The target is a response regulator from Pseudomonadota.

Target sequence: MRSPAARRALALSRRNARSRRGLPHDPPTGADRQPPAVPKRVLIVEDNEPSRRLLHDLLEAHGYEVLQARDGITSVQLARQHLPDLILMDLQLPDISGLDATRRLKRGRRTRAIPVVAVTAFAMAGDEQRSLASGCDAYVAKPIRVQEFLRLVREFVSAPRRPDTVPELA

Starting binder, 80 residues: MTSEEIKEFFSKLIYFIERTNDKNKLFEILKDLQNMLTKYYQEYMKLGGKDDYIALVLKLIHKAGDAAQERVRELEEAQQ

Modelled complex:
């Protein structure tokens, strides 16, 4: 159950990510060191090449398989094709907004369960309607804090999905 | 740039951030800070995360980022 007061205080997807920490049980791996049989796959959507390279290098060094897209339309295509475990979506993209790309992904039967974390310079605080309309699961503000970013990524790729992998509404 | 020069640069930047009413400029500053972070963090990793000058620059980048994000919030509240 989500209270309106908690939603208002948590206006951003960053708080949504923290709400998802209320998982049904302790993480089953128990934060133990057993690696997954197949690397978790992260799709980076970022137009700026140096930023995209930094994110790629950070994630690859931490054992993730990384896919890259430089615009919103390509991000939707790659997500449909590869079904990554997490999408890191810049909201400012050259063709469509990252919010529009996220809406497309959340409408798709095969892609709606994929967590989307926005990585953005935009101030999203206090805009519950934009957060609800987009379906983003969390937000990371630029300039990123690398250790917090890596922790958030780990939490999203490790978390069991909420009770249904095919939600009735995004 | 010396440590003193980079500190002075960021002091002047933060002074501007705290007084501007131009949200578009603040968003451009945040994008520029991310670009600076990218370049300095990649070099920091090459040096094994041990360079004191780069550590200072990264700290100043985040200080300026915090200031810019707070200023955007203030401007948005004033428009309510």
């Amino acid at each position: 159950m989500r209270s309106p007061a908690a939603r208002r205080a948590l206006a951003l997807s960053r708080r949504n990510a923290r709400s998802r920490r209320g998982l049904p049980h302790d993480p089953p791996t128990g934060a133990d060191r057993q690696p997954p049989a197949v690397p978790k796959r992260v799709l980076i959507v970022e137009d700026n090449e140096p930023s995209r390279r930094l994110l790629h290098d950070l994630l690859e060094a931490h054992g993730y398989e990384v896919l890259q897209a430089r615009d919103g339309i390509t991000s939707v295509q790659l997500a449909r094709q590869h079904l990554p475990d997490l999408i890191l979506m810049d909201l400012q993209l050259p063709d469509i907004s990252g919010l529009d790309a996220t809406r497309r992904l959340k409408r798709g039967r095969r892609t709606r369960a994929i967590p989307v974390v926005a990585v953005t310079a935009f101030a999203m605080a206090g805009d519950e309607q934009r957060s609800l309309a987009s379906g983003c699961d969390a937000y990371v503000a630029k300039p990123i804090r690398v250790q917090e970013f890596l922790r958030l990524v780990r939490e999203f790729v490790s978390a069991p999905r909420r009770p249904d992998t095919v939600p009735e509404l995004a | 740039m010396t440590s003193e020069e980079i500190k002075e640069f960021f002091s002047k930047l933060i002074y501007f951030i705290e007084r501007t009413n131009d949200k578009n400029k603040l968003f451009e500053i945040l994008k520029d800070l991310q670009n600076m972070l990218t370049k300095y963090y990649q070099e920091y990793m090459k040096l094994g995360g041990k360079d004191d000058y780069i550590a200072l620059v990264l700290k100043l980048i985040h200080k300026a980022g915090d200031a810019a994000q707070e200023r955007v919030r203030e401007l948005e509240e004033a428009q309510q």

The structures and the outcomes described here were all computed; nothing was measured.

The first design carried four mutations: Q34E, Y41R and Q42M in helix 2 of the binder, and D66G in helix 3. Predicted affinity was lower than for the starting design, which stayed the working design. Q34 had packed on the target's K142 and P143 and hydrogen-bonded to the backbone of I144; E34 made a salt bridge with K142 but lay near the target's acidic E46 and D90. Y41 had packed on L54, L58 and V146, whereas R41 only grazed K142 and P143. Q42 had hydrogen-bonded to R53, and M42 found no steady partner. D66 had held a salt bridge with R145, which glycine, having no charged side chain, could not replace. The whole binder also took a different pose, so the losses cannot be ranked.

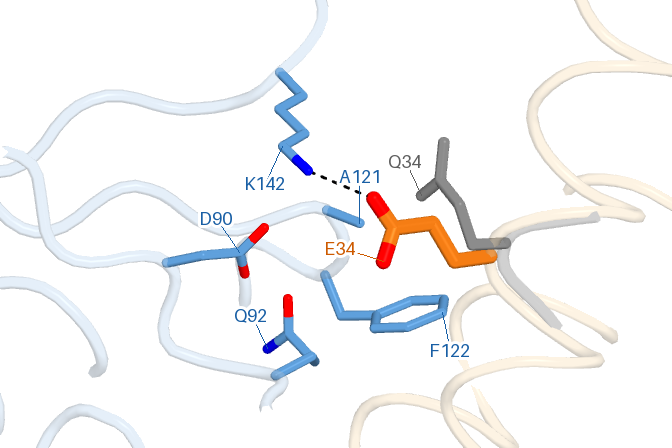
Q34E, with the old side chain in gray, the new one in orange and the target's D90, Q92, A121, F122 and K142 in blue. The close-ups each come from a single predicted structure, whose polar contacts are dashed; some don't hold up in repeat predictions, and the text doesn't count them.

The second design combined F9Y in helix 1, K39A in helix 2 and H62Q in helix 3. Together they were expected to hurt binding, and none was kept. Residues 9 and 39 had no steady contact with the target before or after. H62 had hydrogen-bonded to the backbone of I144 and packed on R145, while Q62 kept only a hydrogen bond to R145. That makes H62Q the likeliest source of the loss, perhaps because glutamine lacks histidine's aromatic ring, though it was not tested alone here.

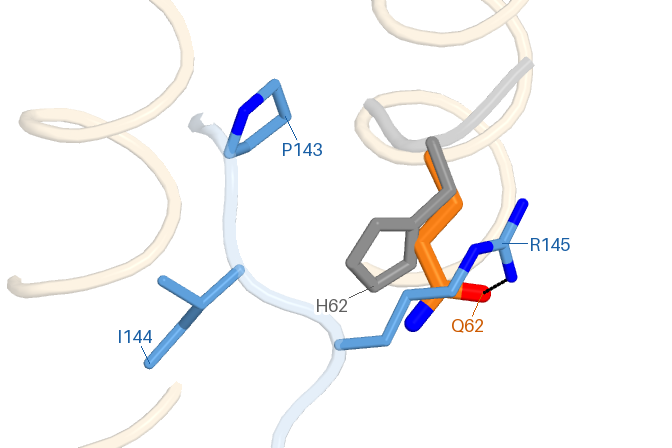
H62Q beside the target's P143, I144 and R145.

Another design changed four residues of helix 2: Q34N, N35K, Y41F and Q42L. The modelled interaction became much weaker, and the working design stood. The prediction did not settle on a reliable placement for this binder, so its new contacts cannot be read. The mutated residues had supplied much of the helix's grip: Q34 on K142, P143 and the backbone of I144, Y41 on L54, L58 and V146, and Q42 through its hydrogen bond to R53. N35 had made only slight contact with N48 and S51. Leucine cannot hydrogen-bond to R53 through its side chain, which may have contributed, but the four effects are not separable.

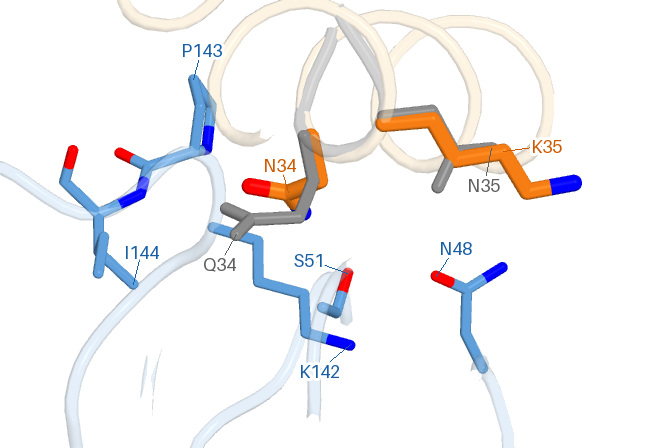
Q34N and N35K near the target's N48, S51, K142, P143 and I144.

The next design brought in F16D in helix 1 with K23I, F27T and E28Q in helix 2. Predicted affinity was higher, and all four mutations entered the working design. The contacts say little about why. Residues 16, 23 and 28 had no steady contact in either version, and T27 packed on the target's F122 just as F27 had. The one recorded gain was elsewhere, where the binder's Q69 now also packed on A123. Which of the four mutations mattered remains open.

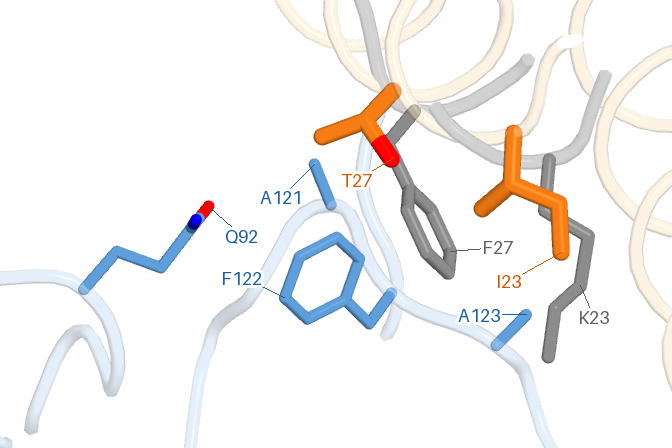
F27T and K23I near the target's Q92, A121, F122 and A123.

Q69H, in helix 3, was then made alone. It was expected to help, and it was carried forward. Q69 had packed on A123 and hydrogen-bonded to the backbone of K142; H69 kept the hydrogen bond but not the packing. The binder's V72 took up contact with A123 instead, while T27 lost its contact with F122. As a single mutation, Q69H can be credited with the predicted gain, but contacts were exchanged rather than added, and they do not explain it.

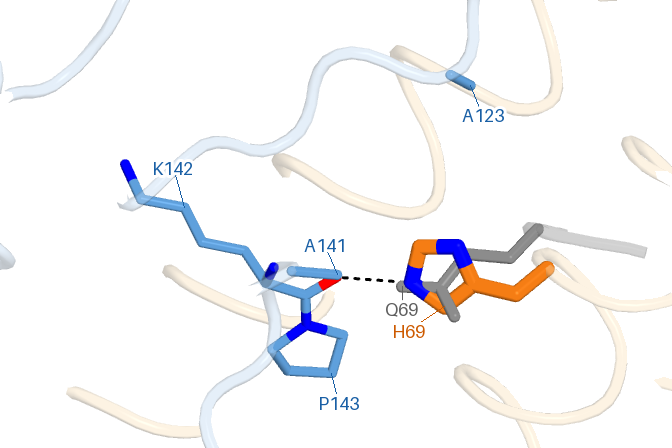
Q69H near the target's A123, A141, K142 and P143.

L37N, also a single mutation, lay in helix 2. The modelled interaction got weaker, so L37 was retained. The leucine had packed on P143 and I144. N37 still packed on P143 and gained a hydrogen bond to the backbone of I144, and the binder's H62 newly packed on P143. These additions evidently did not compensate in the prediction. A likely reason is that asparagine's polar side chain suits the nonpolar side chain of I144 less well than leucine does.

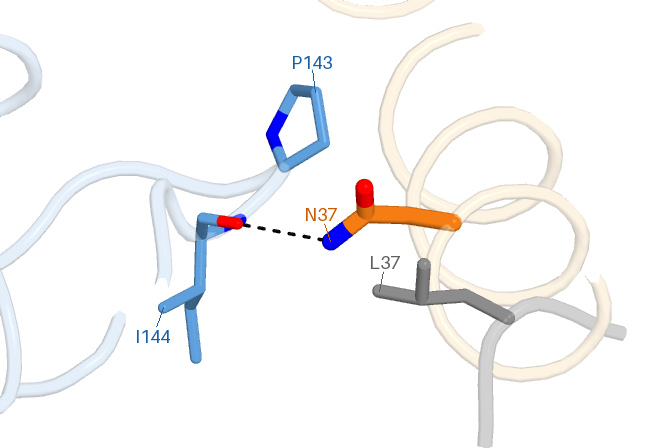
L37N beside the target's P143 and I144.

One design joined I23Q and M45L in helix 2 with I61K in helix 3. Predicted affinity fell steeply, and the working design was unchanged. In that design I23 packed on A123 and M124, M45 on D57 and L58, and I61 on P143. No dependable pose emerged for the variant, so what replaced those contacts is unknown. Q23 and K61 put polar or charged groups where nonpolar ones had packed, a plausible cause of the loss; M45L kept a nonpolar side chain, and its share cannot be judged.

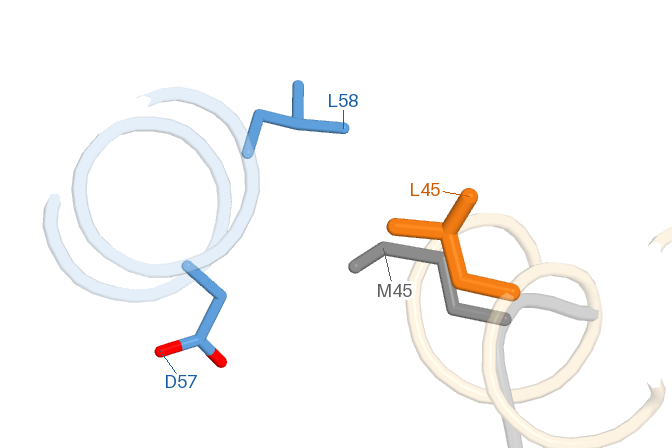
M45L near the target's D57 and L58.

Y41N, in the middle of helix 2, was tested by itself. It was expected to hurt badly, and the tyrosine stayed. Y41 had packed on L54, L58 and V146, a nonpolar patch on the target's helices; N41 reached only L54. The hydrogen bond from the binder's H62 to the backbone of I144 disappeared as well. Asparagine is smaller and more polar than tyrosine and has no aromatic ring, which probably left the patch poorly covered. Because nothing else was mutated, the predicted loss belongs to this change.

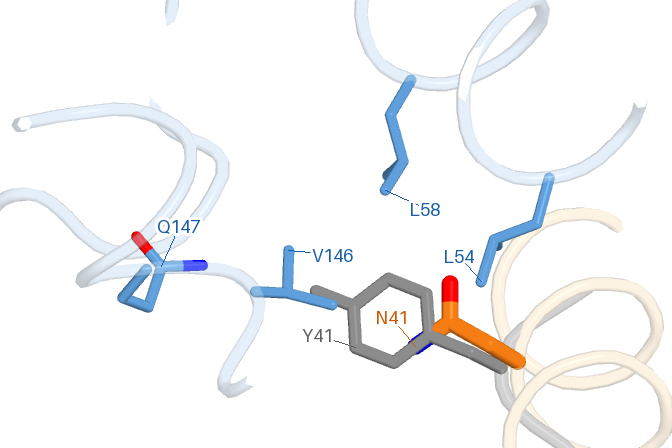
Y41N near the target's L54, L58, V146 and Q147.

A further design held I23Q, L37I and Y41H in helix 2 and D66R in helix 3. The modelled interaction weakened greatly, and none of the four was adopted. Before the change, I23 packed on A123 and M124, L37 on P143 and I144, and Y41 on L54, L58 and V146, while D66 formed a salt bridge with R145. The variant had no trustworthy placement. The clearest chemical objection is to R66: it brings a positive charge to the place where an acidic residue had paired with the target's arginine. Even so, the loss cannot be assigned to it alone.

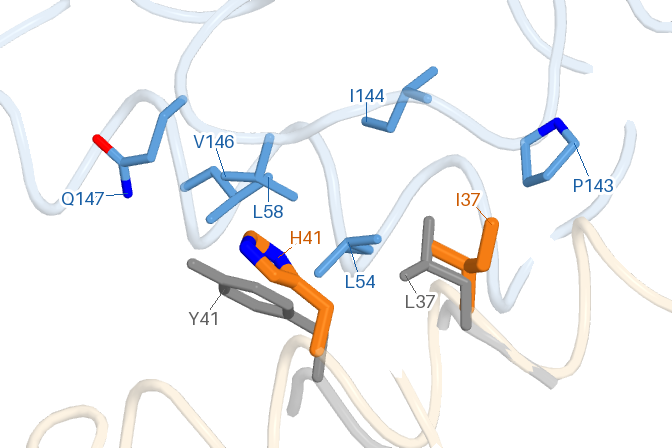
Y41H and L37I near the target's L54, L58, P143, I144, V146 and Q147.

The following design placed Q34N, T38L and K39A together in helix 2. Predicted affinity rose, and the three mutations joined the working design. N34 kept every contact of Q34: packing on K142 and P143, and a hydrogen bond to the backbone of I144. T38 had packed on P50 and L54, while L38 packed on L54 and I144. A39 made slight contact with L54, where K39 had made none. The pose shifted, giving T27 packing on A121 and N35 both packing and a hydrogen bond with S51, at the cost of contacts from Y41 to L54 and from M45 to L58. Leucine's larger nonpolar side chain probably suits L54 and I144, but the gain is shared by all three mutations.

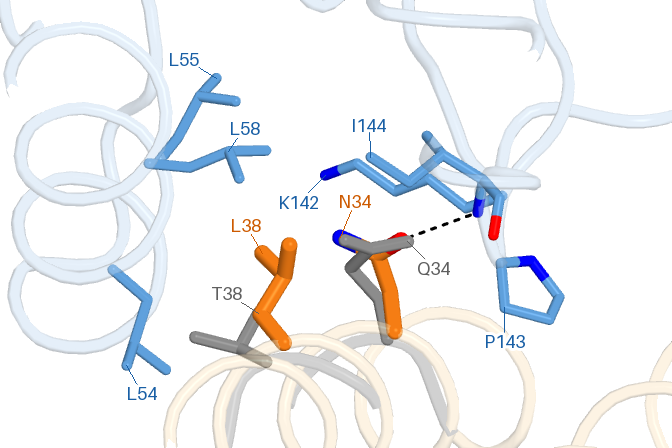
Q34N and T38L near the target's L54, L55, L58, K142, P143 and I144.

L33E in helix 2 was combined with I61V, D66S and E77R in helix 3. Predicted affinity was far lower, and the working design was kept. L33 and I61 had both packed on the target's P143, D66 had held its salt bridge with R145, and E77 had touched nothing steadily. The model found no convincing pose for the variant. Serine carries no charge to pair with R145, and glutamate is a poor substitute for a leucine packed on proline; either could have contributed.

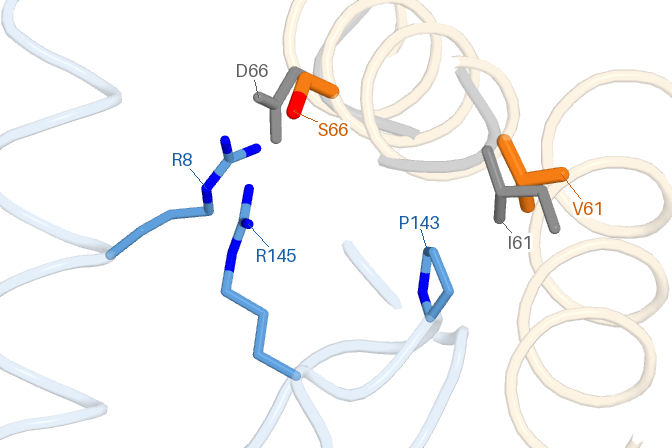
D66S and I61V near the target's R8, P143 and R145.

L30W and N35Q in helix 2 came with E70K and R73N in helix 3. This set was expected to hurt severely, and it was dropped. W30 kept the packing of L30 on A121 and added K142, and the binder's L38 gained contact with L55. Q35, however, packed on P50 and lost both the packing and the hydrogen bond that N35 had made with S51. Residues 70 and 73 had no steady contact in either version. The lost polar contact with S51 is a plausible cause, though a tentative one, since W30 changed too.

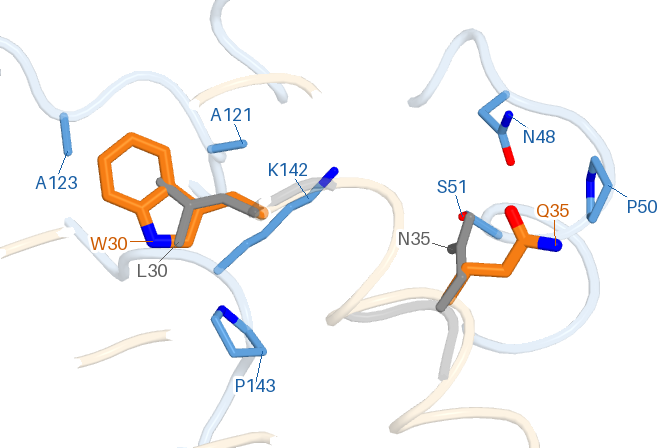
L30W and N35Q near the target's N48, P50, S51, A121, A123, K142 and P143.

Three helix 2 mutations, L33F, L38A and Y41M, made up another design. The modelled interaction was much weaker, and the working design held. F33 still packed on P143. A38 packed on P50 and L54, giving up the contact of L38 with I144, and M41 packed on L54 and V146 where Y41 had packed on L58 and V146. The pose shifted; N34 gained a hydrogen bond to S51, but N35 no longer packed there. Alanine's small side chain offers less nonpolar surface than leucine's, which may be part of the reason, alongside the loss of the tyrosine.

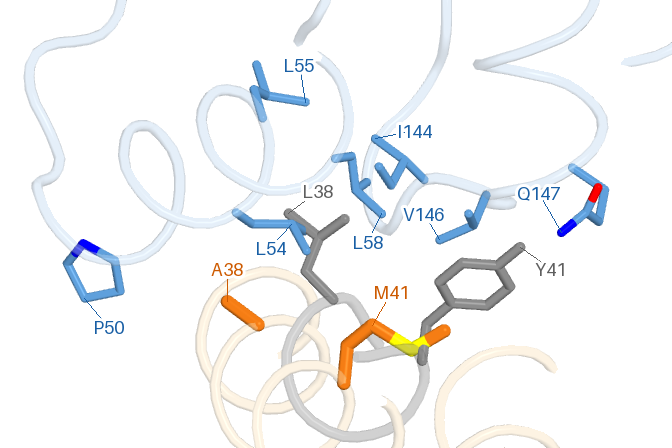
L38A and Y41M near the target's P50, L54, L55, L58, I144, V146 and Q147.

N34V and N35L in helix 2 were paired with H62Q in helix 3. Predicted affinity dropped by a large margin, and all three original residues remained. N34 had packed on K142 and P143 and hydrogen-bonded to the backbone of I144, N35 had packed on and hydrogen-bonded to S51, and H62 had packed on R145. With no reliable pose, the new contacts are unknown. Valine and leucine cannot make side-chain hydrogen bonds, so the loss of those two polar contacts is a reasonable, unproven explanation.

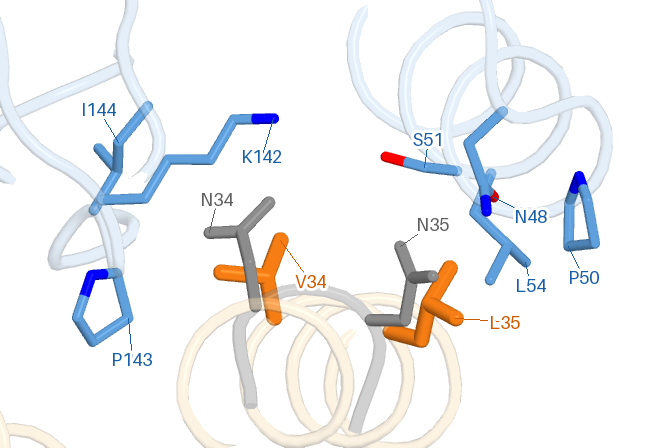
N35L and N34V near the target's N48, P50, S51, L54, K142, P143 and I144.

L30F and Q42F in helix 2 were made with R73Y in helix 3. The combination was expected to hurt, and it was not carried forward. Its contacts had nevertheless grown. F30 packed on A121, A123 and K142, where L30 had packed on A121 alone; F42 packed on L54, D57 and L58, where Q42 had made only slight contact with L54 and D57; and Y73 brushed A125. The binder's K31 and L37 also gained packing, on A121 and P143. The contacts therefore do not account for the weaker prediction.

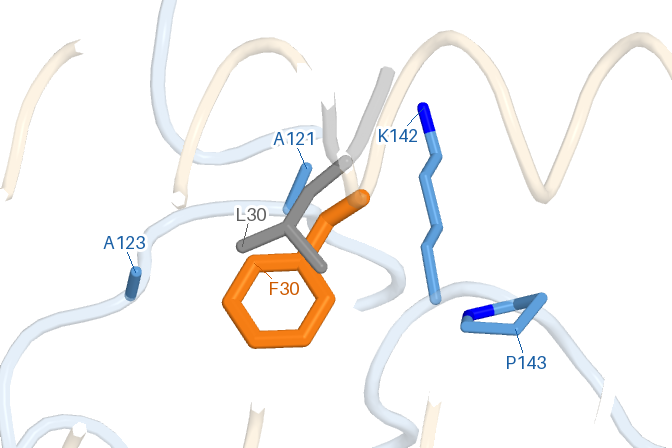
L30F near the target's A121, A123, K142 and P143.

R73N, in helix 3, was made alone. Predicted affinity was essentially unchanged, and R73 stayed in the working design. Neither the arginine nor the asparagine had a steady contact with the target, which fits the flat result.

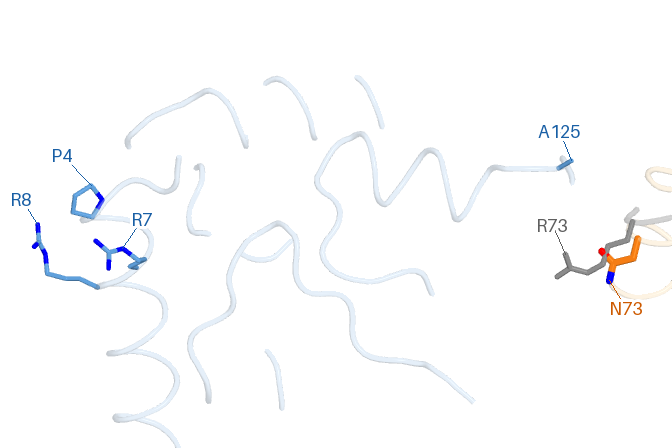
R73N near the target's P4, R7, R8 and A125.

E77Q, farther along helix 3, was also a single mutation. It was expected to make little difference and was not adopted. The residue had no steady contact before or after. The pose moved somewhat, but with no appreciable effect on the prediction.

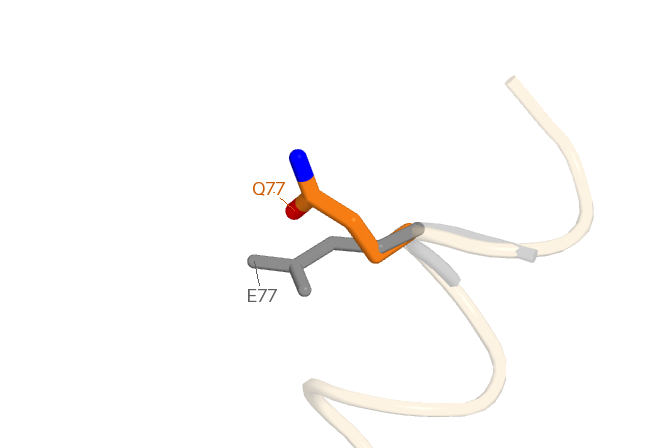
E77Q, with no target residue close enough to be drawn.

The best design overall was therefore the one completed by Q34N, T38L and K39A, which also carried F16D, K23I, F27T, E28Q and Q69H. Its predicted affinity was far higher than that of the starting design.

Best design: MTSEEIKEFFSKLIYDIERTNDINKLTQILKDLNNMLLAYYQEYMKLGGKDDYIALVLKLIHKAGDAAHERVRELEEAQQ

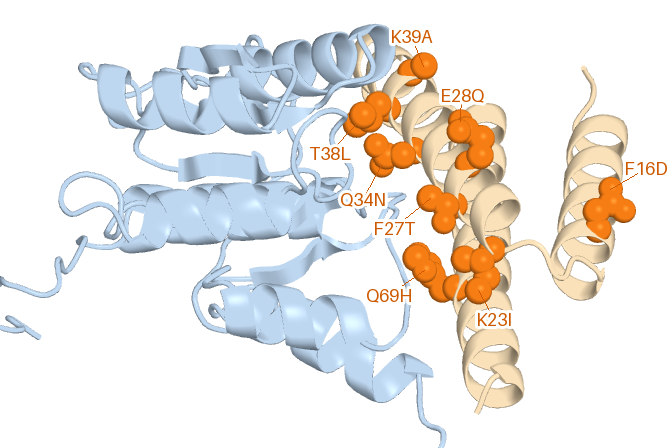
The whole complex, with the target in pale blue, the binder in pale orange and the side chains that differ from the start as orange spheres.

For this target, the predictions favor a binder whose helix 2 lies against L54, L58, P143, I144 and V146 with mostly nonpolar side chains. Position 41 is the clearest case: tyrosine was favored over every replacement tried, and asparagine alone cost a great deal. Leucine is favored at 37, where asparagine alone was worse, and probably at 38. Leucine at 33 and isoleucine at 61 both pack on P143, and their replacements appeared only in weaker combinations.

Polar side chains are favored at a few specific places. Asparagine at 34 reaches the backbone of I144, and asparagine at 35 pairs with S51. Histidine at 69, supported by a single mutation, reaches the backbone of K142. Near R145, aspartate at 66 offers a salt bridge and histidine at 62 packs; glycine, serine and arginine at 66, and glutamine at 62, occurred only in designs predicted to be weaker, always with other mutations.

The predictions advise against a small polar residue at 41, and more tentatively against a positive charge at 66 or an acidic residue at 34, close to E46 and D90. They also caution against simply adding bulk: larger aromatic residues at 30 gained contacts, yet the designs containing them were predicted to be weaker. Positions 73 and 77, which lack steady contacts, tolerated the single mutations R73N and E77Q and offer little leverage on their own.